# Designing an antibody Fv against ribosomal protein uL14c

The target was uL14c, a protein of the large ribosomal subunit from Euglena longa. The site spanned several strands and neighboring loops, with a helix at its edge.

Target sequence: MIQTQTYLNVSDNSGAKKIMCISIISTKRKYAKIGDTIIAVVKKASPNKIIKKSMIVKALIIRTTKPLYRKHNNMYISFNENAAIIINTDNTLKGTNIFGPVPRELMNIGFTNLNSTAKLII

Starting Fv: VH: EVQLVQSGAEVKKPGSSVKVSCKASGGSFRKDDYSWVRQAPGQGLEWMGGILLLIDQVNYAQKFQGRVTITADESTSTAYMELSSLRSEDTAVYYCARSKLGDPWLDIWGQGTLVTVSS VL: NFMLTQPHSVSESPGKTVTISCTRSSGSIDDNFVYWYQQRPGSAPTTVIYRDDERPSGVPDRFSGSIDSSSNSASLTISGLKTEDEADYYCQSAESRREILVFGGGTKLTVL

Computed backbone of the complex, before any changes:
Amino acid sequence: MIQTQTYLNVSDNSGAKKIMCISIISTKRKYAKIGDTIIAVVKKASPNKIIKKSMIVKALIIRTTKPLYRKHNNMYISFNENAAIIINTDNTLKGTNIFGPVPRELMNIGFTNLNSTAKLII
Amino acid sequence: EVQLVQSGAEVKKPGSSVKVSCKASGGSFRKDDYSWVRQAPGQGLEWMGGILLLIDQVNYAQKFQGRVTITADESTSTAYMELSSLRSEDTAVYYCARSKLGDPWLDIWGQGTLVTVSS
Amino acid sequence: NFMLTQPHSVSESPGKTVTISCTRSSGSIDDNFVYWYQQRPGSAPTTVIYRDDERPSGVPDRFSGSIDSSSNSASLTISGLKTEDEADYYCQSAESRREILVFGGGTKLTVL
Repeated sequence: MIQTQTYLNVSDNSGAKKIMCISIISTKRKYAKIGDTIIAVVKKASPNKIIKKSMIVKALIIRTTKPLYRKHNNMYISFNENAAIIINTDNTLKGTNIFGPVPRELMNIGFTNLNSTAKLII
Repeated sequence: EVQLVQSGAEVKKPGSSVKVSCKASGGSFRKDDYSWVRQAPGQGLEWMGGILLLIDQVNYAQKFQGRVTITADESTSTAYMELSSLRSEDTAVYYCARSKLGDPWLDIWGQGTLVTVSS
Repeated sequence: NFMLTQPHSVSESPGKTVTISCTRSSGSIDDNFVYWYQQRPGSAPTTVIYRDDERPSGVPDRFSGSIDSSSNSASLTISGLKTEDEADYYCQSAESRREILVFGGGTKLTVL
């Protein structure tokens, strides 16, 4: 369950490695899900990158440990981690490369570079 | 308790600009979001834009994109809205309003600033 | 982007019940919270309902909010109308991915 103080792995080459959720943007839900945008603090970062520990960032959730229901085939999909990617204030991707699988549900939510940046869409 | 106090009424000529201030007190200025909402005489509320200070993000309503600039000064806990190329239809009361980070609820409102645009 | 449509005016007698609608033009009303504001002449708006159906402290329980998913709308219901309820009422919602706020056109409530 992703909420305030939840840690997420950063699955891009932006420079952030781990983030902690501080706010979930404009949703009715108590817990954030795949496709939601959060405000988070950087807890671990790569050296020699623009993004530093303690910076506040905007992030898109791309994987959760909570099962995602797929209505069309009555199946659930889940991941072994909570993961996010860093996005800019204009909702463009900060990194140029996304690591690991990206669920197909994300392709319909209006982030323009996801198709070209994700290597594995499931 | 957060309070918002706005600058006083202004009379402006067409083609000029106006900058309205909104001083916040009683809270953690940087952790709050600030919106600007206008109301022409006899008309409804119209959201112009807002600033999310914690991530330094500014959003504008499409109608005002290019004419409005929203800024803030953390040292004085003051948000600003500047509207350029004024026309007579810009005559309105301009409100600033606060929401908590990431929550679109405008729970605290300033007293409003009347801007009159006339020749 | 979406619009929130409200009736221009409603009227009802003291002691009766009125419902003000707020219909969302695109996207689902269920995706984002709806907020309701009361505005009296010469004053800044004040909240009467937040997060669809919650009342701030000091707002009487005769004010209630609801969501109707089938009509893609929110409603403000005021029961036991009093003359002091005569005001303008605005609904407001947001588009979460763009962090843009949208107000309804407003409804003038007259208590006859």

Binder residues carry H: or L: for the heavy or light chain, target residues have no prefix, and numbering is sequential along each chain. All structures and changes in binding were computed, not measured.

In the starting model, H:Leu54 and H:Ile55 of CDR-H2 lay against Ile56 and Ile39, while H:Gln57 hydrogen-bonded to Lys58. In CDR-H3, H:Leu101 covered Ser23 and Ile39, and H:Gly102 paired its backbone with that of Ser26. The light chain supplied salt bridges from L:Asp52 to Lys28 and from L:Glu99 to Lys58. Each candidate was made from the best design so far, the parent.

1. L:Arg97Pro was a predicted regression from the parent. This CDR-L3 arginine had rested on Ile109 in the helix, whereas proline lay against Phe111 and made a backbone hydrogen bond to Asn91. Contacts gained elsewhere did not compensate, suggesting that this edge of the site suited a long, flexible side chain better than a short ring.

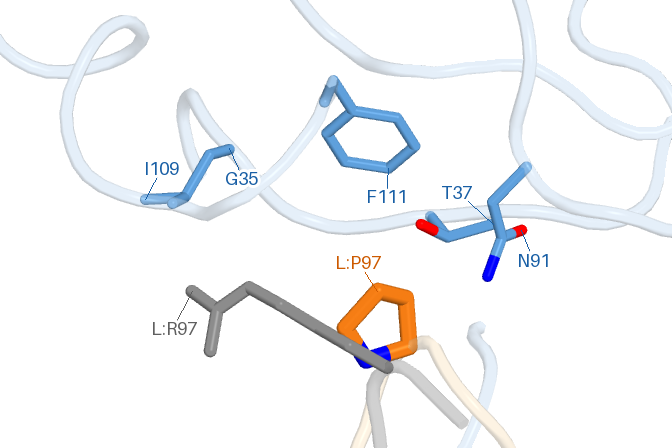
L:Arg97Pro, with the old side chain in gray, the new in orange, and target residues including Asn91, Ile109 and Phe111 in blue. Each close-up shows one of several predicted models, with close polar atoms joined by dashes; the discussion ignores those that don't recur across predictions.

2. The H:Pro104Phe/L:Arg98Asn mutations enhanced predicted affinity, and this candidate became the parent. In CDR-H3, proline had made no lasting contact, but phenylalanine reached Ile25 and Ser26, plausibly burying nonpolar surface on that target loop. Neither residue at L:98 engaged the target steadily, while L:Asp30 gained a salt bridge to Lys28. The ring was the likelier contributor, though the pair could not establish that.

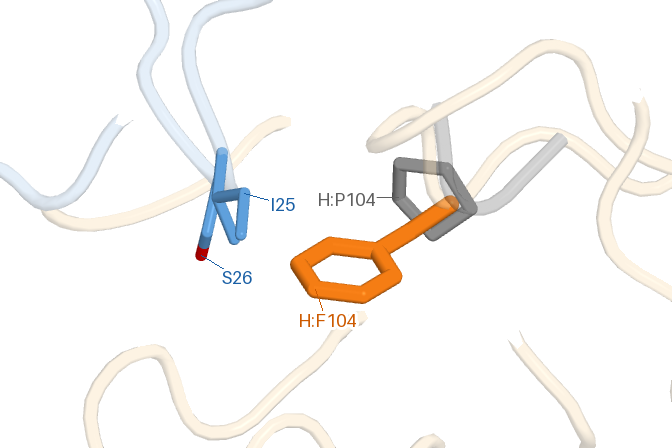
H:Pro104Phe beside target residues Ile25 and Ser26.

3. Judged against the parent, L:Phe33Tyr/L:Ser96Pro conferred essentially no change in computed binding. The CDR-L1 tyrosine still lay on Lys28, now also touching Thr27 and hydrogen-bonding to the Lys28 backbone, and the CDR-L3 proline sat more closely on Ser26. Losing the L:Asp30 salt bridge and the H:Ile55 contact with Ile39 may have offset these gains.

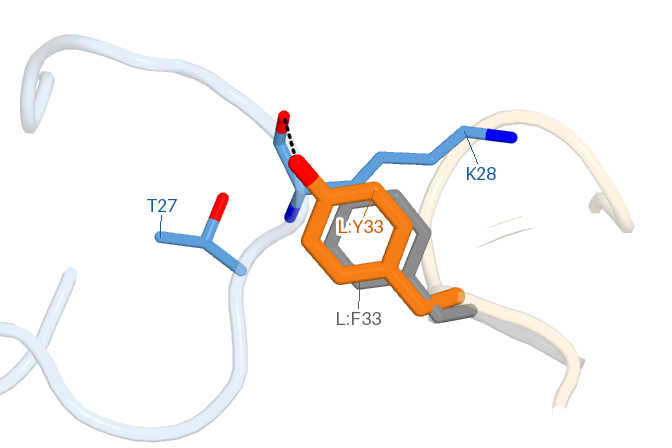
L:Phe33Tyr with target residues Thr27 and Lys28.

4. Versus the parent, L:Phe33Tyr alone was modelled as an about equally good binder. Tyrosine again reached Thr27 and the Lys28 backbone, and the same L:Asp30 and H:Ile55 contacts disappeared. The hydroxyl seemed to exchange one set of interactions for another, and the parent was retained.

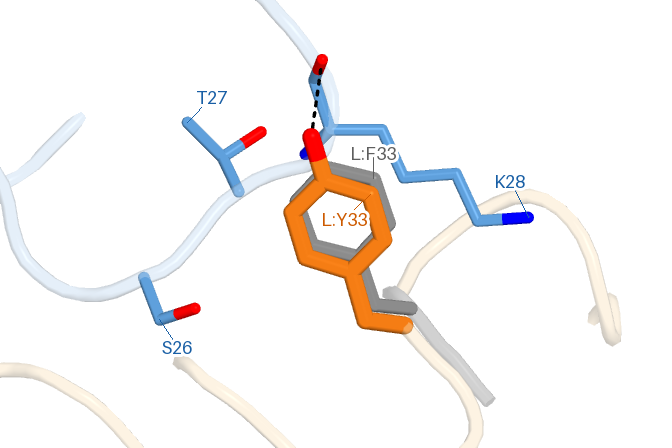
L:Phe33Tyr near target residues Ser26, Thr27 and Lys28.

5. The predicted grip of the H:Gly102Pro/L:Phe33Tyr candidate loosened. Tyrosine kept the packing on Lys28, but proline, which has no amide hydrogen, lost glycine's backbone bond to Ser26 and only grazed Ser23 and Ile24. Its neighbors suffered too: H:Leu101 left Ile39, and H:Phe104 left Ser26. Since tyrosine alone had been neutral, the likely cause was proline constraining CDR-H3.

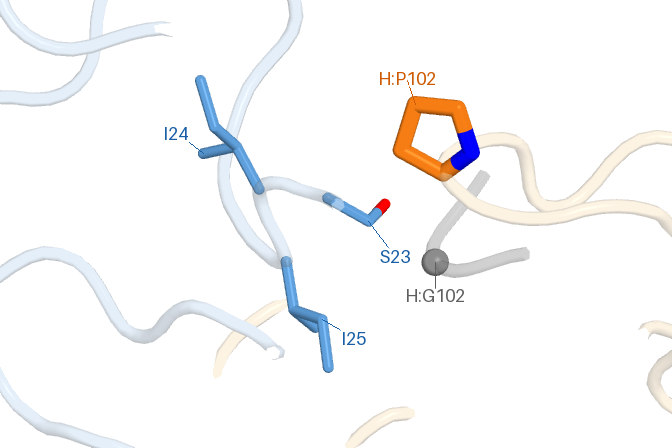
H:Gly102Pro alongside target residues Ser23, Ile24 and Ile25.

6. With L:Asp30Glu in place, the target was predicted to be engaged about as well as by the parent. The longer CDR-L1 acid preserved the salt bridge to Lys28, whose flexible side chain could presumably meet either carboxylate. At Ile39, H:Leu52 took over from H:Ile55. The mutation was not kept.

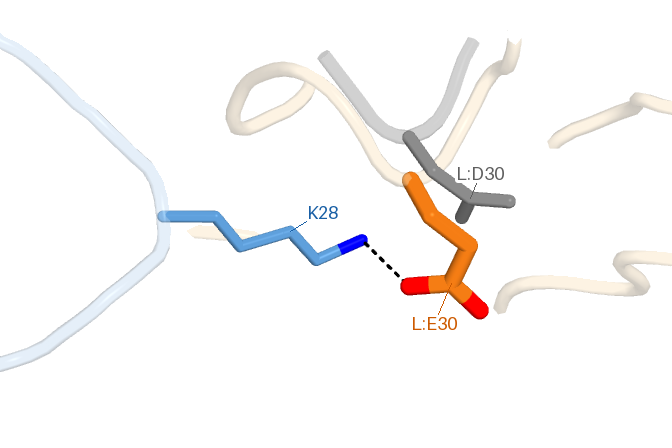
L:Asp30Glu and target residue Lys28.

7. H:Asp33Arg/L:Phe33Tyr was a computed improvement and became the parent. Neither aspartate nor arginine at H:33, in CDR-H1, held a steady target contact, and tyrosine simply lay on Lys28 as phenylalanine had. H:Leu101 actually lost its Ser23 hydrogen bond and Ile39 packing, and H:Gly102 its bond to Ser26, so the contacts did not explain the gain. Comparison with candidate 4 implicated the arginine, alone or with tyrosine, perhaps through electrostatics or loop shape.

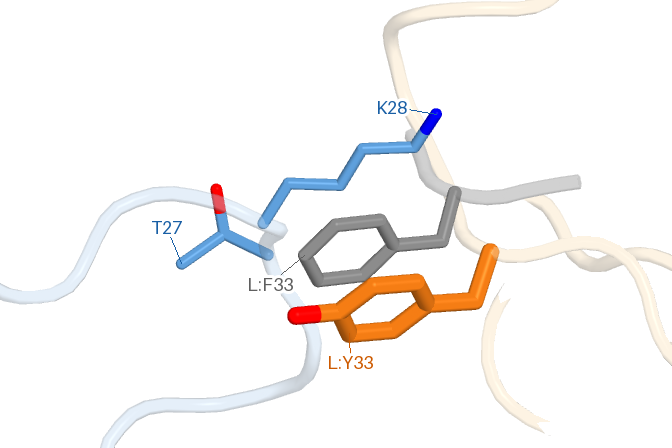
L:Phe33Tyr next to target residues Thr27 and Lys28.

8. The H:Gly102His/L:Asn32Tyr mutations were about neutral for predicted affinity and were not retained. Histidine restored the backbone pairing with Ser26, while in CDR-L1 tyrosine gave up asparagine's hydrogen bond to Ser26 and merely brushed Lys28. These effects may have cancelled, but H:102 could evidently accommodate a side chain in this setting.

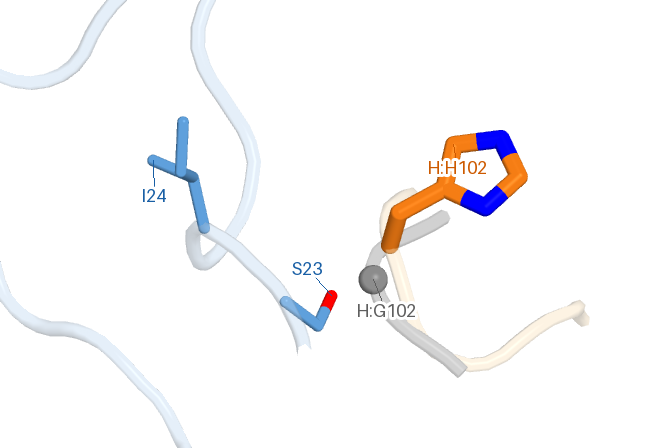
H:Gly102His with target residues Ser23 and Ile24.

9. Judged against the parent, L:Ser96Asn left modelled binding much the same. Asparagine kept serine's hydrogen bond to the Ser26 backbone and added further bonding and packing with that residue. The cost of stripping water from an amide may have absorbed any benefit, and the parent stood.

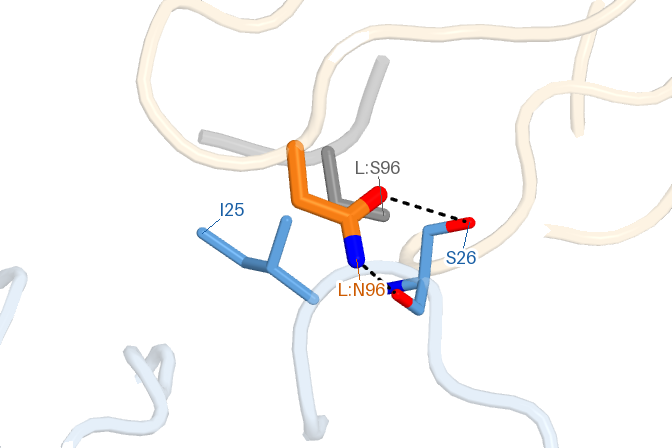
L:Ser96Asn beside target residues Ile25 and Ser26.

10. Versus the parent, the H:Phe104Pro revertant was predicted to be the weaker binder. Phenylalanine had covered Ser26, whereas proline found no stable partner. Farther away, H:Gln57 lost its hydrogen bond to Lys58, and L:Arg97 those to Asn91 and Ile109. This isolated the position and supported a contribution from the aromatic ring, possibly in seating the whole Fv.

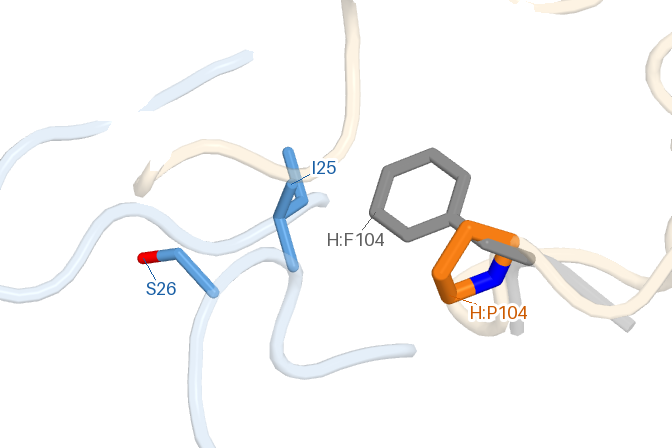
H:Phe104Pro near target residues Ile25 and Ser26.

11. The computed grip of the H:Phe104Pro/L:Asn32Asp candidate loosened. Both positions shifted from Ser26 to Thr27, with proline packing there and aspartate also hydrogen-bonding. H:Gln57 again let go of Lys58. The new Thr27 contacts apparently could not replace what phenylalanine had provided.

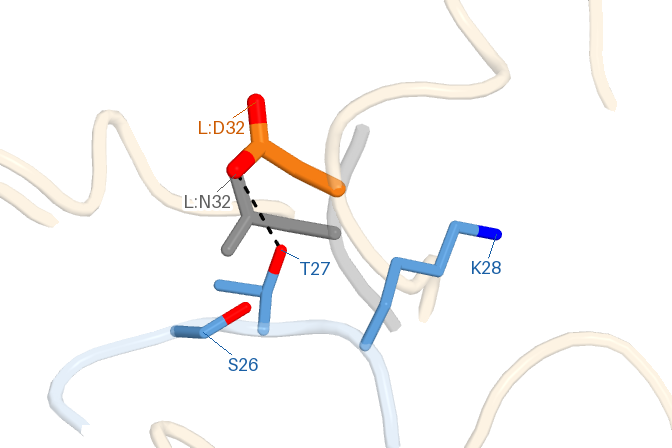
L:Asn32Asp with target residues Ser26, Thr27 and Lys28.

12. With L:Asn32Glu/L:Asp52Tyr in place, predicted engagement of the target was worse than the parent's. Glutamate lost asparagine's bond to Ser26 and scarcely reached the loop. In CDR-L2, tyrosine replaced the salt bridge to Lys28 with a hydrogen bond and packing. Removing that lysine's countercharge was a plausible cost, though neither mutation was tested alone.

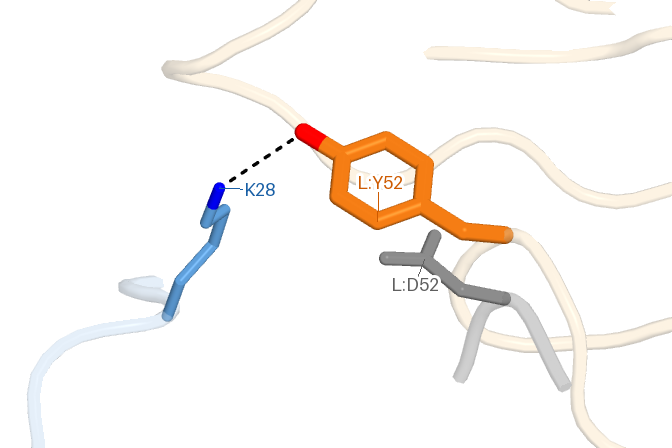
L:Asp52Tyr and target residue Lys28.

13. L:Ser96Met brought no appreciable predicted change from the parent and was set aside. Methionine traded the hydrogen bond to the Ser26 backbone for packing against Ser26 and Thr27. Together with the proline and asparagine results, this suggested a position tolerant of both polar and nonpolar residues.

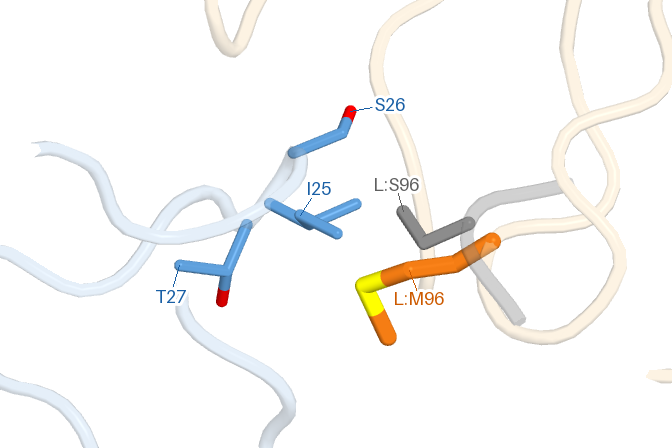
L:Ser96Met alongside target residues Ile25, Ser26 and Thr27.

14. The H:Gly102Tyr/L:Tyr33Asp mutations probably reduced predicted affinity, so the parent stayed. Tyrosine at H:102, like glycine, only skimmed Ser23, Ile24 and Ser26. Aspartate at L:33 exchanged the Lys28 contact for packing and a backbone hydrogen bond with Thr27. H:Phe104 also slid from Ser26 to Thr27, perhaps reflecting a less favorable seating of CDR-H3.

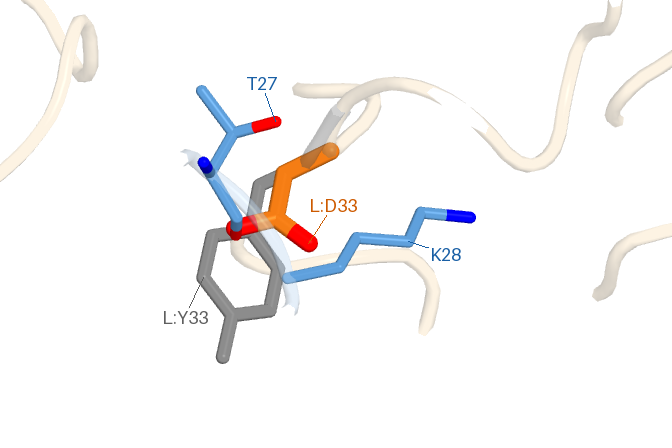
L:Tyr33Asp beside target residues Thr27 and Lys28.

15. Judged against the parent, L:Tyr33Asp alone conferred slightly improved predicted binding and was carried forward. Aspartate gave up the ring's packing on Lys28 and made only glancing contact there and at Thr27, while H:Gly102 regained its backbone bond to Ser26. A small acid near the lysine may have helped the loops settle. The result also pointed to H:Gly102Tyr as the likely liability in candidate 14.

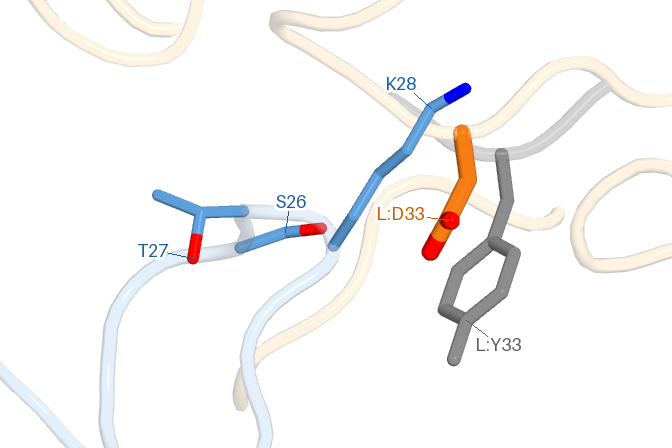
L:Tyr33Asp with target residues Ser26, Thr27 and Lys28.

16. Versus the parent, H:Gly102Tyr/L:Glu99Tyr was predicted to be a far weaker binder. In the parent, glycine had paired with Ser26, and the CDR-L3 glutamate had rested on Ile25 while forming a salt bridge with Lys58. The candidate could not be placed reliably on the target, so its contacts were unknown. Added bulk and lost charge pairing were both plausible causes, but their shares could not be separated.

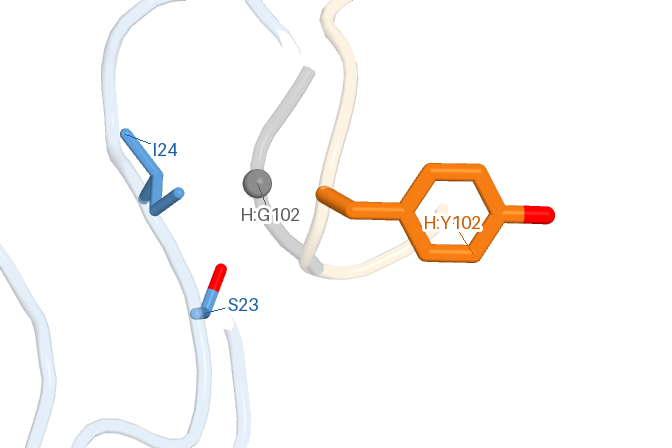
H:Gly102Tyr shown with target residues Ser23 and Ile24.

The best design was candidate 15, which differed from the start by H:Asp33Arg/H:Pro104Phe/L:Phe33Asp/L:Arg98Asn. It was predicted to bind far better than the starting Fv, and its interface was modelled with confidence.

Final Fv: VH: EVQLVQSGAEVKKPGSSVKVSCKASGGSFRKDRYSWVRQAPGQGLEWMGGILLLIDQVNYAQKFQGRVTITADESTSTAYMELSSLRSEDTAVYYCARSKLGDFWLDIWGQGTLVTVSS VL: NFMLTQPHSVSESPGKTVTISCTRSSGSIDDNDVYWYQQRPGSAPTTVIYRDDERPSGVPDRFSGSIDSSSNSASLTISGLKTEDEADYYCQSAESRNEILVFGGGTKLTVL

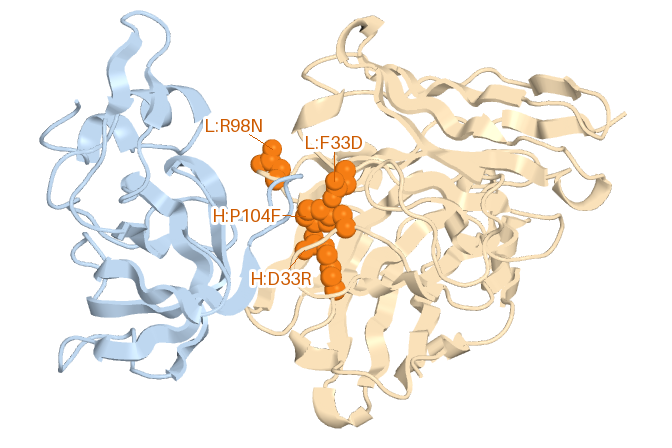
The final complex, with the target in pale blue, the binder in pale orange, and side chains that differ from the start as orange spheres.

Overall, the predictions favored hydrophobic cover for the target's isoleucines: H:Leu54, H:Ile55 and H:Leu101 over Ile39 and Ile56, and an aromatic ring at H:104 against Ile25 and Ser26. They favored keeping acids opposite the lysines, L:Asp52 at Lys28 and L:Glu99 alongside H:Gln57 at Lys58, although those acids were only replaced in paired mutations. Arginine was preferred to proline at L:97, where it ultimately lay across Ile109 and Phe111 and hydrogen-bonded with Gly35, Thr37, Asn91 and Ile109.

Glycine was the safest choice at H:102, with histidine tolerated in one pairing. Arginine at H:33 and, slightly, aspartate at L:33 were favored despite little direct contact, whereas extra contacts from L:96 brought no predicted benefit. The changes to avoid, by these predictions, were proline at L:97, H:102 or H:104, probably tyrosine at H:102, and combinations that put tyrosine in place of the acids at L:52 or L:99.